# A minibinder on the surface of malonic semialdehyde reductase

The surface in question belongs to malonic semialdehyde reductase from Streptomyces aurantiogriseus. It consists of a largely nonpolar stretch of helix, together with neighboring strands and loops.

Target sequence: MLFVRTREGKERLVRHLDEGNRAKTLSAPAVAILAYDVDFHEQMPTVFPARGEMLRAAFADQTEKRESLAVYNSALQTGVFLLAVRAAGLAAGPMAGFDRAGVDGEFFSGTSWRSHLVVNIGHPGADPWFPRLPRVPVEDAIAYA

Starting sequence of the 63-residue helical binder: SFAELAKDLGSDKIYRVLGKAYQADRMEFLRLLASAKSDEEVAERARRFVQKLVDEVEEEDAQ

Here is the predicted structure of the unmutated complex.
């Protein structure tokens, strides 16, 4: 992940955000760009010494599977991160409305990192709590077996 | 305290703590919360999990 804490860094970032996300991002004290690593298998020998070489080799030619798994795990990591921000007494404003290729080219060029979420971090009581958007009715979102 | 660290968003310490949270064993964290027996226990377990990350950063700074 990458923390954007300077005005210059935020100005570089907001060019790649949807229009509605730009002003609040410029005004946020800090911004986190959450990313996943498409080459996570290269860390397997370090994090799993006993089976790490086998796992690295098993994923080596599985590019689509690696990307799918990295995105899935990154979404779970994001949940923990957002809870940690809230547990710190800070406000978190997650945003998915941005040009991923643009952000990756700006901040992650030449790396195996790919952006998936941008999170504004600030103090609670700043008045940018968004109105709650409509949701799918619960009876259309659940099933029983 | 974590609340004291959060008051200084200019300090590198808070971002190191949040970075560790992003690297955390998310399945361990989710199982820890899911096994809680009350709403109060859920909140206490979440705070203790984050406090462990604070303690790690403070230990690193002491070395």
């Amino acid at each position: 992940m990458l923390f954007v804490r300077t005005r210059e860094g935020k100005e570089r970032l907001v060019r790649h955000l949807d229009e509605g996300n730009r002003a609040k991002t410029l005004s946020a004290p800090a911004v986190a760009i959450l990313a996943y690593d498409v080459d996570f298998h290269e860390q397997m020998p370090t994090v799993f010494p006993a089976r790490g070489e086998m796992l690295r080799a098993a994923f080596a030619d599985q590019t689509e599977k690696r990307e799918s798994l990295a995105v899935y795990n990154s979404a779970l990591q994001t949940g923990v991160f957002l809870l940690a921000v809230r547990a710190a007494g800070l406000a978190a404003g997650p945003m998915a409305g941005f040009d991923r290729a643009g952000v990756d080219g700006e901040f992650f060029s030449g790396t195996s990192w790919r952006s998936h979420l941008v999170v504004n971090i600030g103090h609670p009581g700043a008045d940018p709590w968004f109105p709650r958007l409509p949701r799918v009715p619960v009876e259309d979102a659940i099933a029983y077996a | 305290s974590f609340a004291e660290l959060a008051k200084d968003l200019g300090s590198d310490k808070i971002y190191r703590v949040l970075g560790k949270a992003y690297q955390a064993d998310r399945m361990e964290f989710l199982r820890l919360l899911a096994s809680a027996k009350s709403d109060e226990e859920v909140a206490e377990r979440a705070r203790r999990f984050v406090q462990k990350l604070v303690d790690e950063v403070e230990e690193e700074d002491a070395q």

Every effect on binding described here, like every structure, comes from computation rather than experiment. Each design is made from the best one so far, called the reference, and compared with it. Substitutions are always in the binder, and target residues are identified as such.

## The binder's helical faces and first loop

The first design, L9F/L18K/L33I, is expected to be a weaker binder than the starting sequence. The substitutions lie in the first loop, helix 2 and helix 3, respectively. Neither molecule can be placed reliably on the target, so contacts cannot explain the difference.

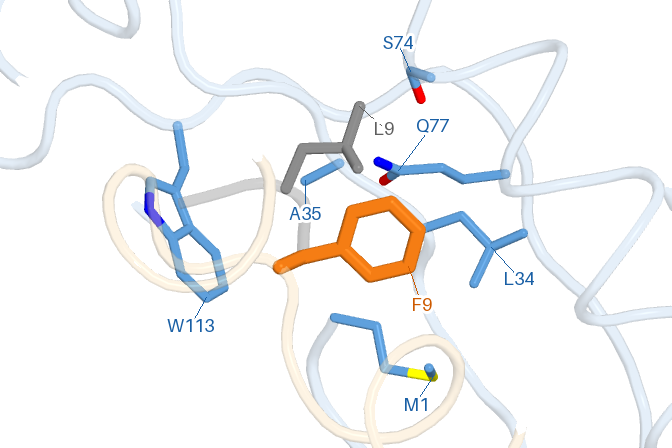
L9F near target M1, L34 and Q77, with the old binder laid onto the new pose, the old side chain gray, the new one orange and target residues blue. In every panel, a dashed line is a polar contact in that particular model; the discussion ignores those that don't recur across predictions.

V50M, in helix 4, is predicted to leave binding about the same. The longer, more flexible side chain leaves the binder's placement unresolved, and the starting sequence remains the reference.

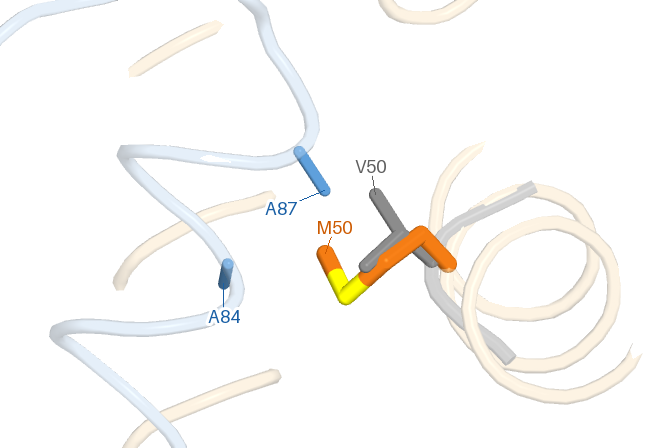
V50M beside target A84 and A87.

L18W/M27V is predicted to impair binding and is dropped. It puts a bulky ring in helix 2 and a branched side chain in helix 3, but there is still no dependable pose from which to read a cause.

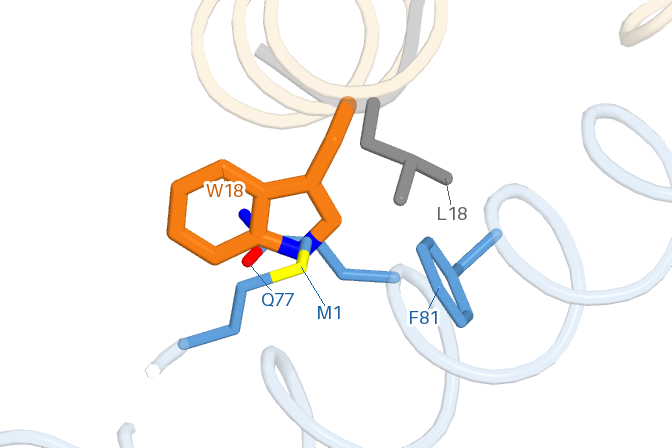
L18W near target M1, Q77 and F81, with the old binder laid onto the new pose.

R26P is predicted to improve binding and gives a new reference. The binder now has a well-defined position, with P26 in helix 3 resting against target L76 and Q77. Proline removes a long, charged side chain and restricts the backbone, and either change could help seat the helix.

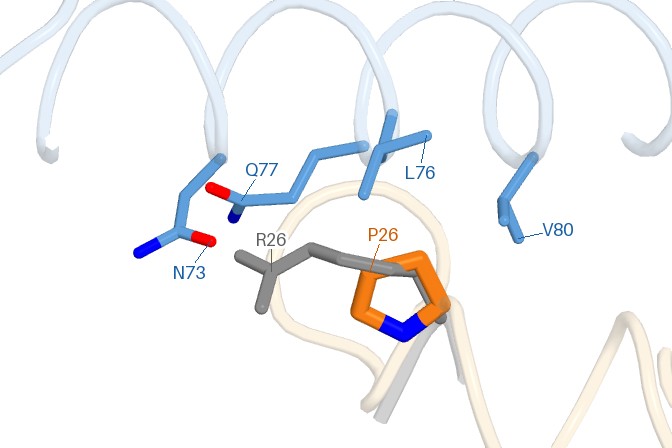
R26P with target N73, L76, Q77 and V80.

In helix 2, Y15L/G19A is predicted to be harmless, but it offers no clear gain and is not kept. Y15 lies against target F3, R5 and A30, whereas leucine reaches only F3 and R5. Alanine firms up glycine's glancing contact with target F3, and the binder's loop adds contacts nearby, so gains and losses may cancel.

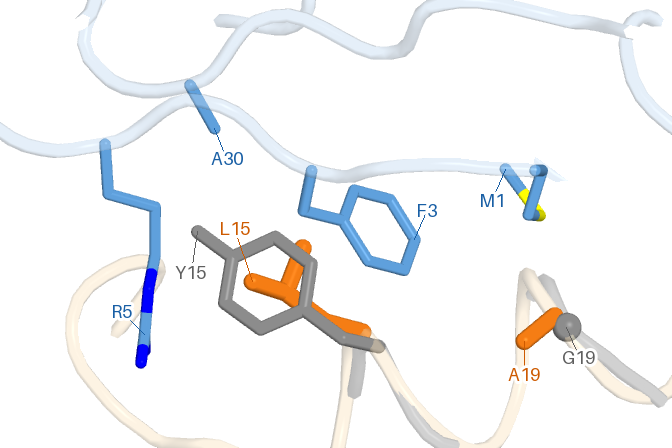
Y15L and G19A with target M1, F3, R5 and A30.

S11R/L18Y is predicted to diminish binding sharply, and the design can no longer be placed with confidence. In the reference, S11 grazes target R5, while L18 nestles among target F81, A84 and V85. Arginine may be repelled by target R5, or tyrosine may be too large and polar for the leucine's site.

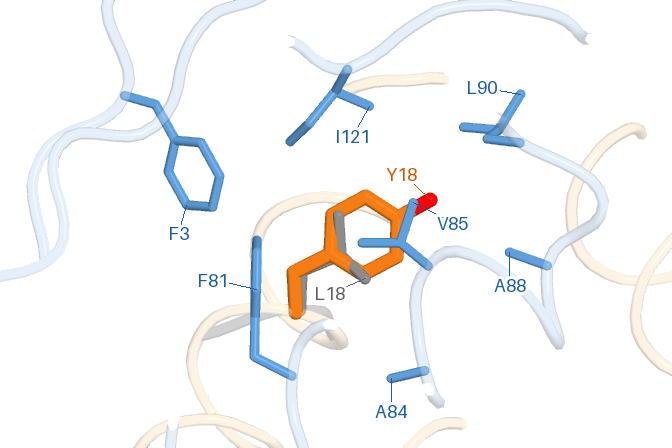
L18Y among target F3, F81, A84, V85 and I121.

## The target helix and its bordering loops

L9V/L30Y is expected to be a stronger binder and becomes the reference. L30 has no lasting contact, but tyrosine lies against target L76 and V80 and hydrogen-bonds to their backbone. In the loop, valine keeps target L90 while giving up target P29 and H123, and the backbone of binder G10 gains a hydrogen bond to target R5. Tyrosine's reach and hydroxyl offer a plausible explanation, though the loop change may contribute.

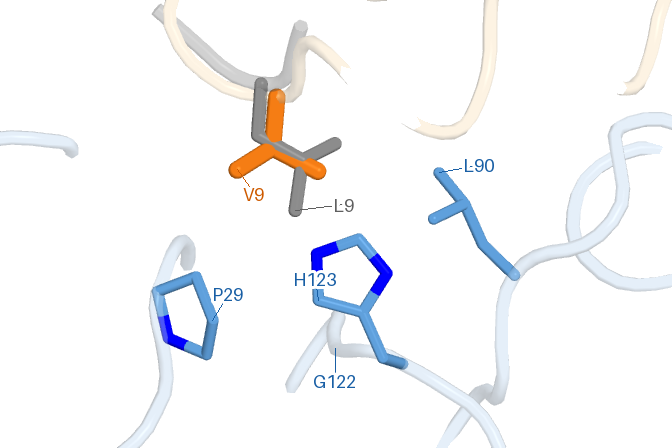
L9V with target P29, L90, G122 and H123.

The pair F2V/A21I is predicted to be very harmful. In helix 1, valine retains phenylalanine's contact with target A88 but not target A87. Where A21 only skims the target helix, isoleucine presses on target F81 and A84, and binder L18 loses target A84 and V85. The hydrogen bond from G10 also disappears, suggesting that added bulk may displace helix 2 and its loop.

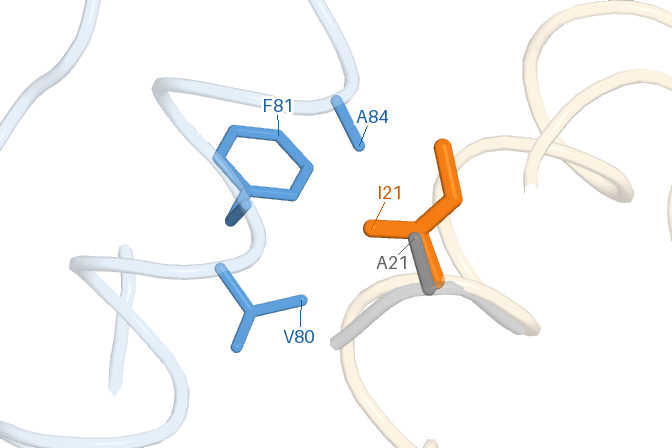
A21I facing target V80, F81 and A84.

G10Q/Y15L is predicted to boost binding, and both substitutions are carried forward. Glutamine preserves glycine's backbone hydrogen bond to target R5, lies along target R5 and P29, and hydrogen-bonds to the backbone of each. L15 keeps only target F3, while binder V9 and L18 both gain target I121. The amide's new bonds are a likely benefit, although G10Q is not tested alone.

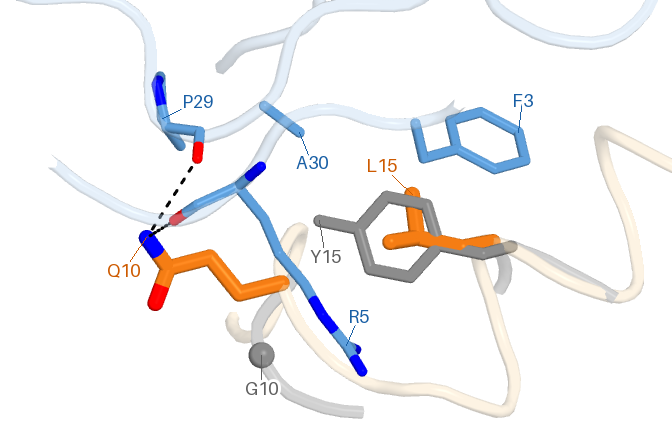
G10Q and Y15L with target F3, R5, P29 and A30.

Together, F2V/G19A/L32D are predicted to be helpful, and the reference takes all three. Alanine's methyl group settles against target F3, V2 again touches target A88 without A87, and position 32 makes no steady contact before or after. V9 loses target L90 and Y22 loses a hydrogen bond to target S74, so the contacts explain the gain only partly. Since F2V is tolerated here, A21I becomes the likelier cause of the earlier setback.

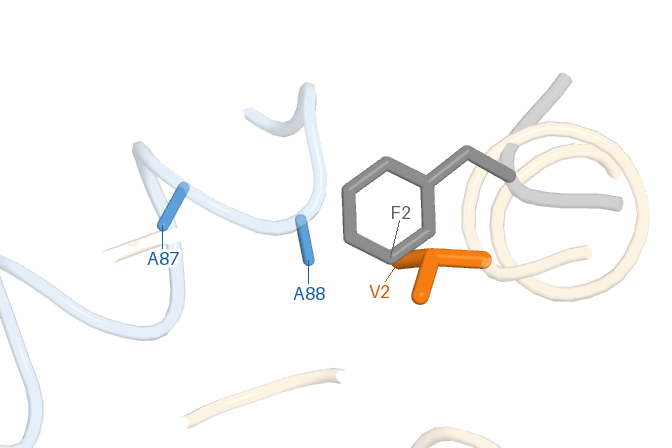
F2V beside target A87 and A88.

With L18I/A21I, the design is expected to be a much weaker binder. I18 keeps target F81 and I121 but exchanges target V85 for F3, while I21 fills in against target F81, A84 and V85. Binder Y22 loses target T78, and Y30 no longer rests on target L76. Bulk at position 21 again seems to disturb its neighbors, though isoleucine's branching near the backbone may also fit poorly at 18.

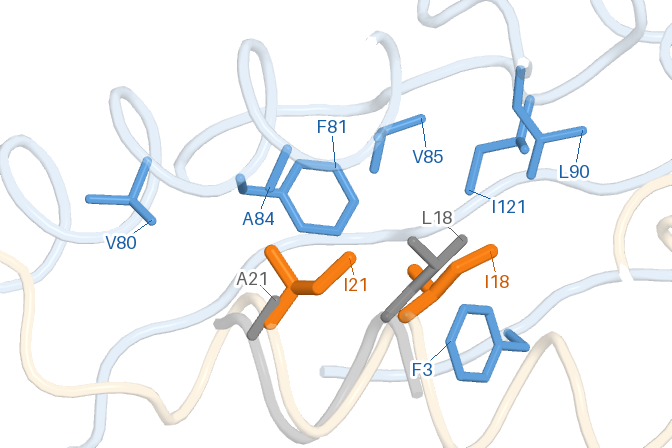
L18I and A21I among target F3, F81, A84, V85 and I121.

V9L/Y30L, which restores two starting residues, is predicted to impair binding severely. L30 loses all of tyrosine's hold on target L76, G79 and V80. L9 touches more of the target than valine does, adding target L90 and G122, but neighboring Q10 loses its close fit to target R5 and P29 and its bond to the target R5 backbone. Either site could account for the decline.

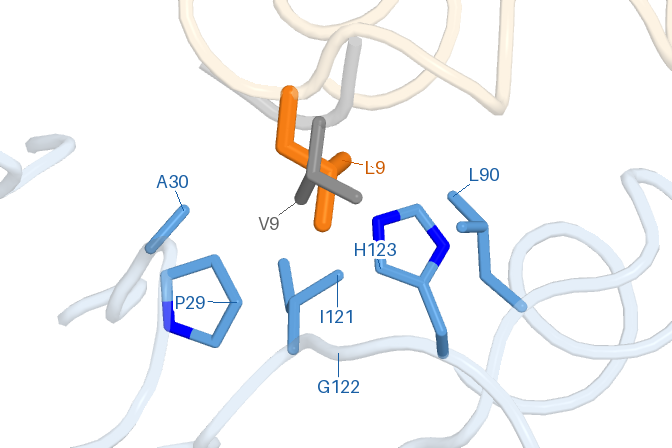
V9L with target P29, L90, I121, G122 and H123.

## Aromatic contacts and the edges of the interface

Y22Q/P26Y/V50L is predicted to diminish binding, so the reference stands. Y22 spans target M1, L34, Q77, T78 and F81 and hydrogen-bonds to the backbone of target A35. Glutamine bonds to target Q77 but loses target L34, A35 and T78. Y26 adds a hydrogen bond to target N73, and L50 loses target A84. The new polar contacts apparently do not repay what is given up.

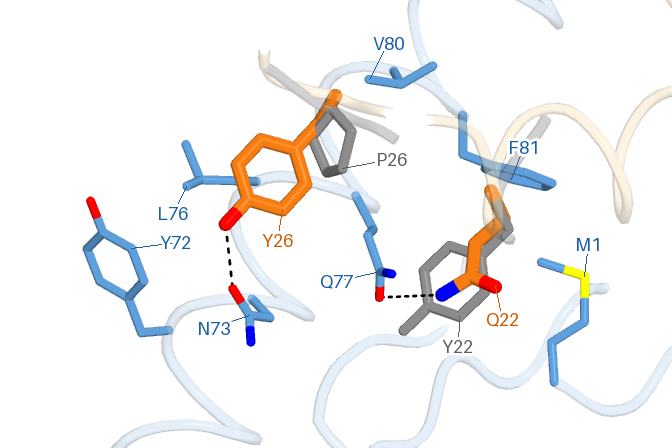
Y22Q and P26Y with target M1, N73, L76, Q77 and F81.

A far weaker binder is expected from D12K/F29M/F49W. D12 forms a salt bridge with target R5, and lysine puts a like charge there instead. M29 shifts from target V80 and L83 to L83 and A84, W49 keeps target V80, and Y30 loses its hydrogen bond to target L76. Repulsion is a natural suspect, but the aromatic replacements may share the blame.

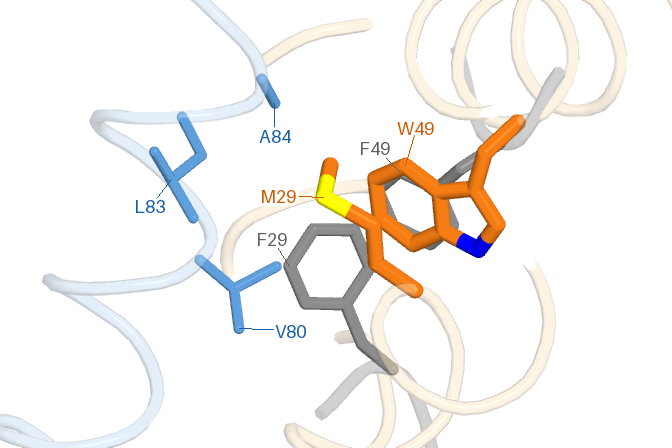
F29M and F49W beside target V80, L83 and A84.

M27D/A46Y is predicted to be strongly harmful. Aspartate loses methionine's faint contact with target L76. In helix 4, where A46 just brushes target A87, tyrosine meets target L83. Meanwhile V50 loses target A88 and Y30 stops resting on target L76. The large ring may wedge the surfaces apart, although an effect of the new charge cannot be excluded.

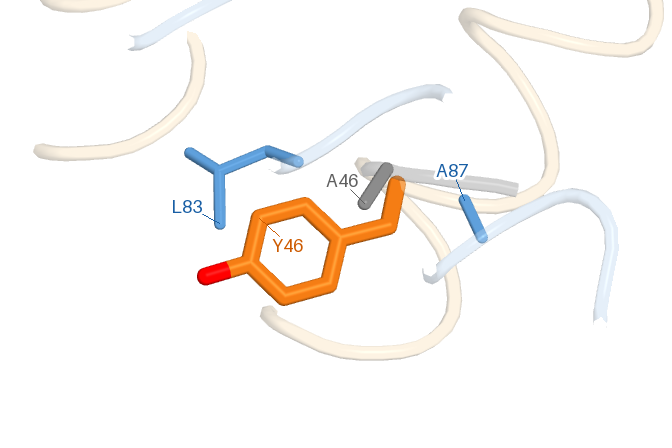
A46Y near target L83 and A87.

L15A/Y22R/V50A is predicted to diminish binding greatly. Arginine keeps the hydrogen bond to target A35 and adds others to target S74 and T78, yet loses the ring's contacts with target M1 and F81. A15 still touches target F3, but A19 no longer does, and A50 retains target A87 without A84 or A88. Lost nonpolar contact probably outweighs the added hydrogen bonds.

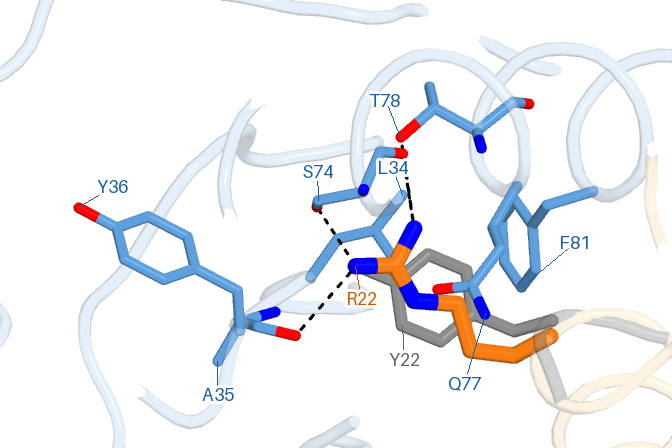
Y22R among target L34, A35, S74, Q77, T78 and F81.

A6E/A19Q is predicted to impair binding and is not adopted. A6 in helix 1 sits against target L90, whereas glutamate finds no stable partner. Q19 leaves target F3 for M1. Both nonpolar sites may suit a methyl group better than a long polar side chain.

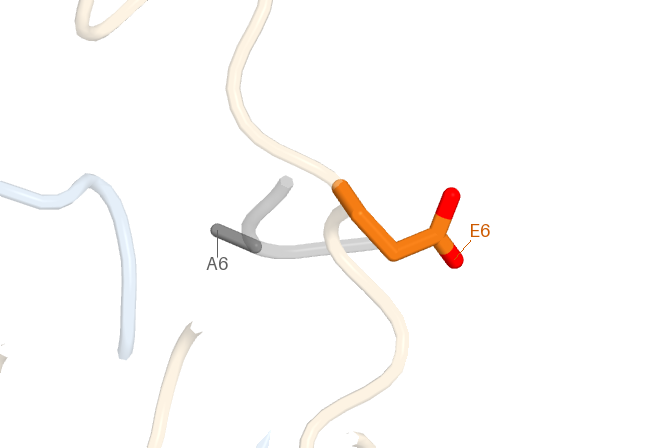
A6E, with the old binder laid onto the new pose and no target residue close enough to be drawn.

## The interface as a whole

The best design carries F2V/L9V/G10Q/Y15L/G19A/R26P/L30Y/L32D. Its interface is modelled with confidence, and it is expected to be a much stronger binder than the starting design.

Final sequence: SVAELAKDVQSDKILRVLAKAYQADPMEFYRDLASAKSDEEVAERARRFVQKLVDEVEEEDAQ

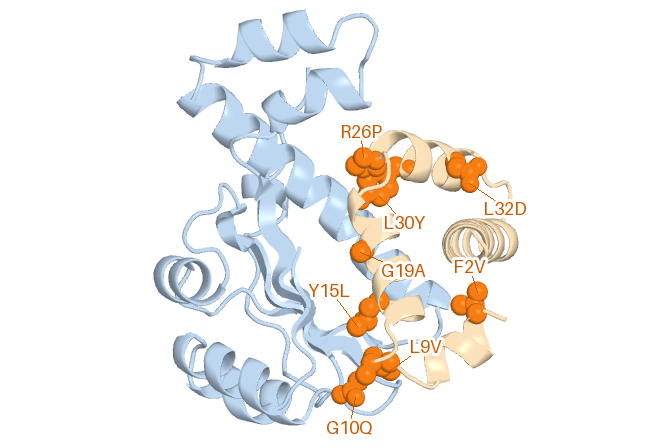
The final complex, with the target pale blue, the binder pale orange and side chains that differ from the start as orange spheres.

Along the target helix, the predictions favor tyrosines at binder positions 22 and 30, each combining ring contacts with hydrogen bonding to the target backbone. Nonpolar residues fill in around them: P26 against target L76 and Q77, L18 among target F81, V85 and I121, F29 and F49 on target V80, and V50 over target A84, A87 and A88. Near target R5 and P29, the favored arrangement is a compact V9, an amide at position 10 and a negative charge at 12. Only the benefit of proline is isolated, and the other preferences are inferred from combined substitutions.

The predictions also favor keeping alanine at positions 6, 19, 21 and 46. They argue against replacing L18, placing positive charge near target R5, or trading the ring of Y22 for polar contacts. On this surface, a side chain that touches more of the target is best judged by whether its neighbors keep their own contacts.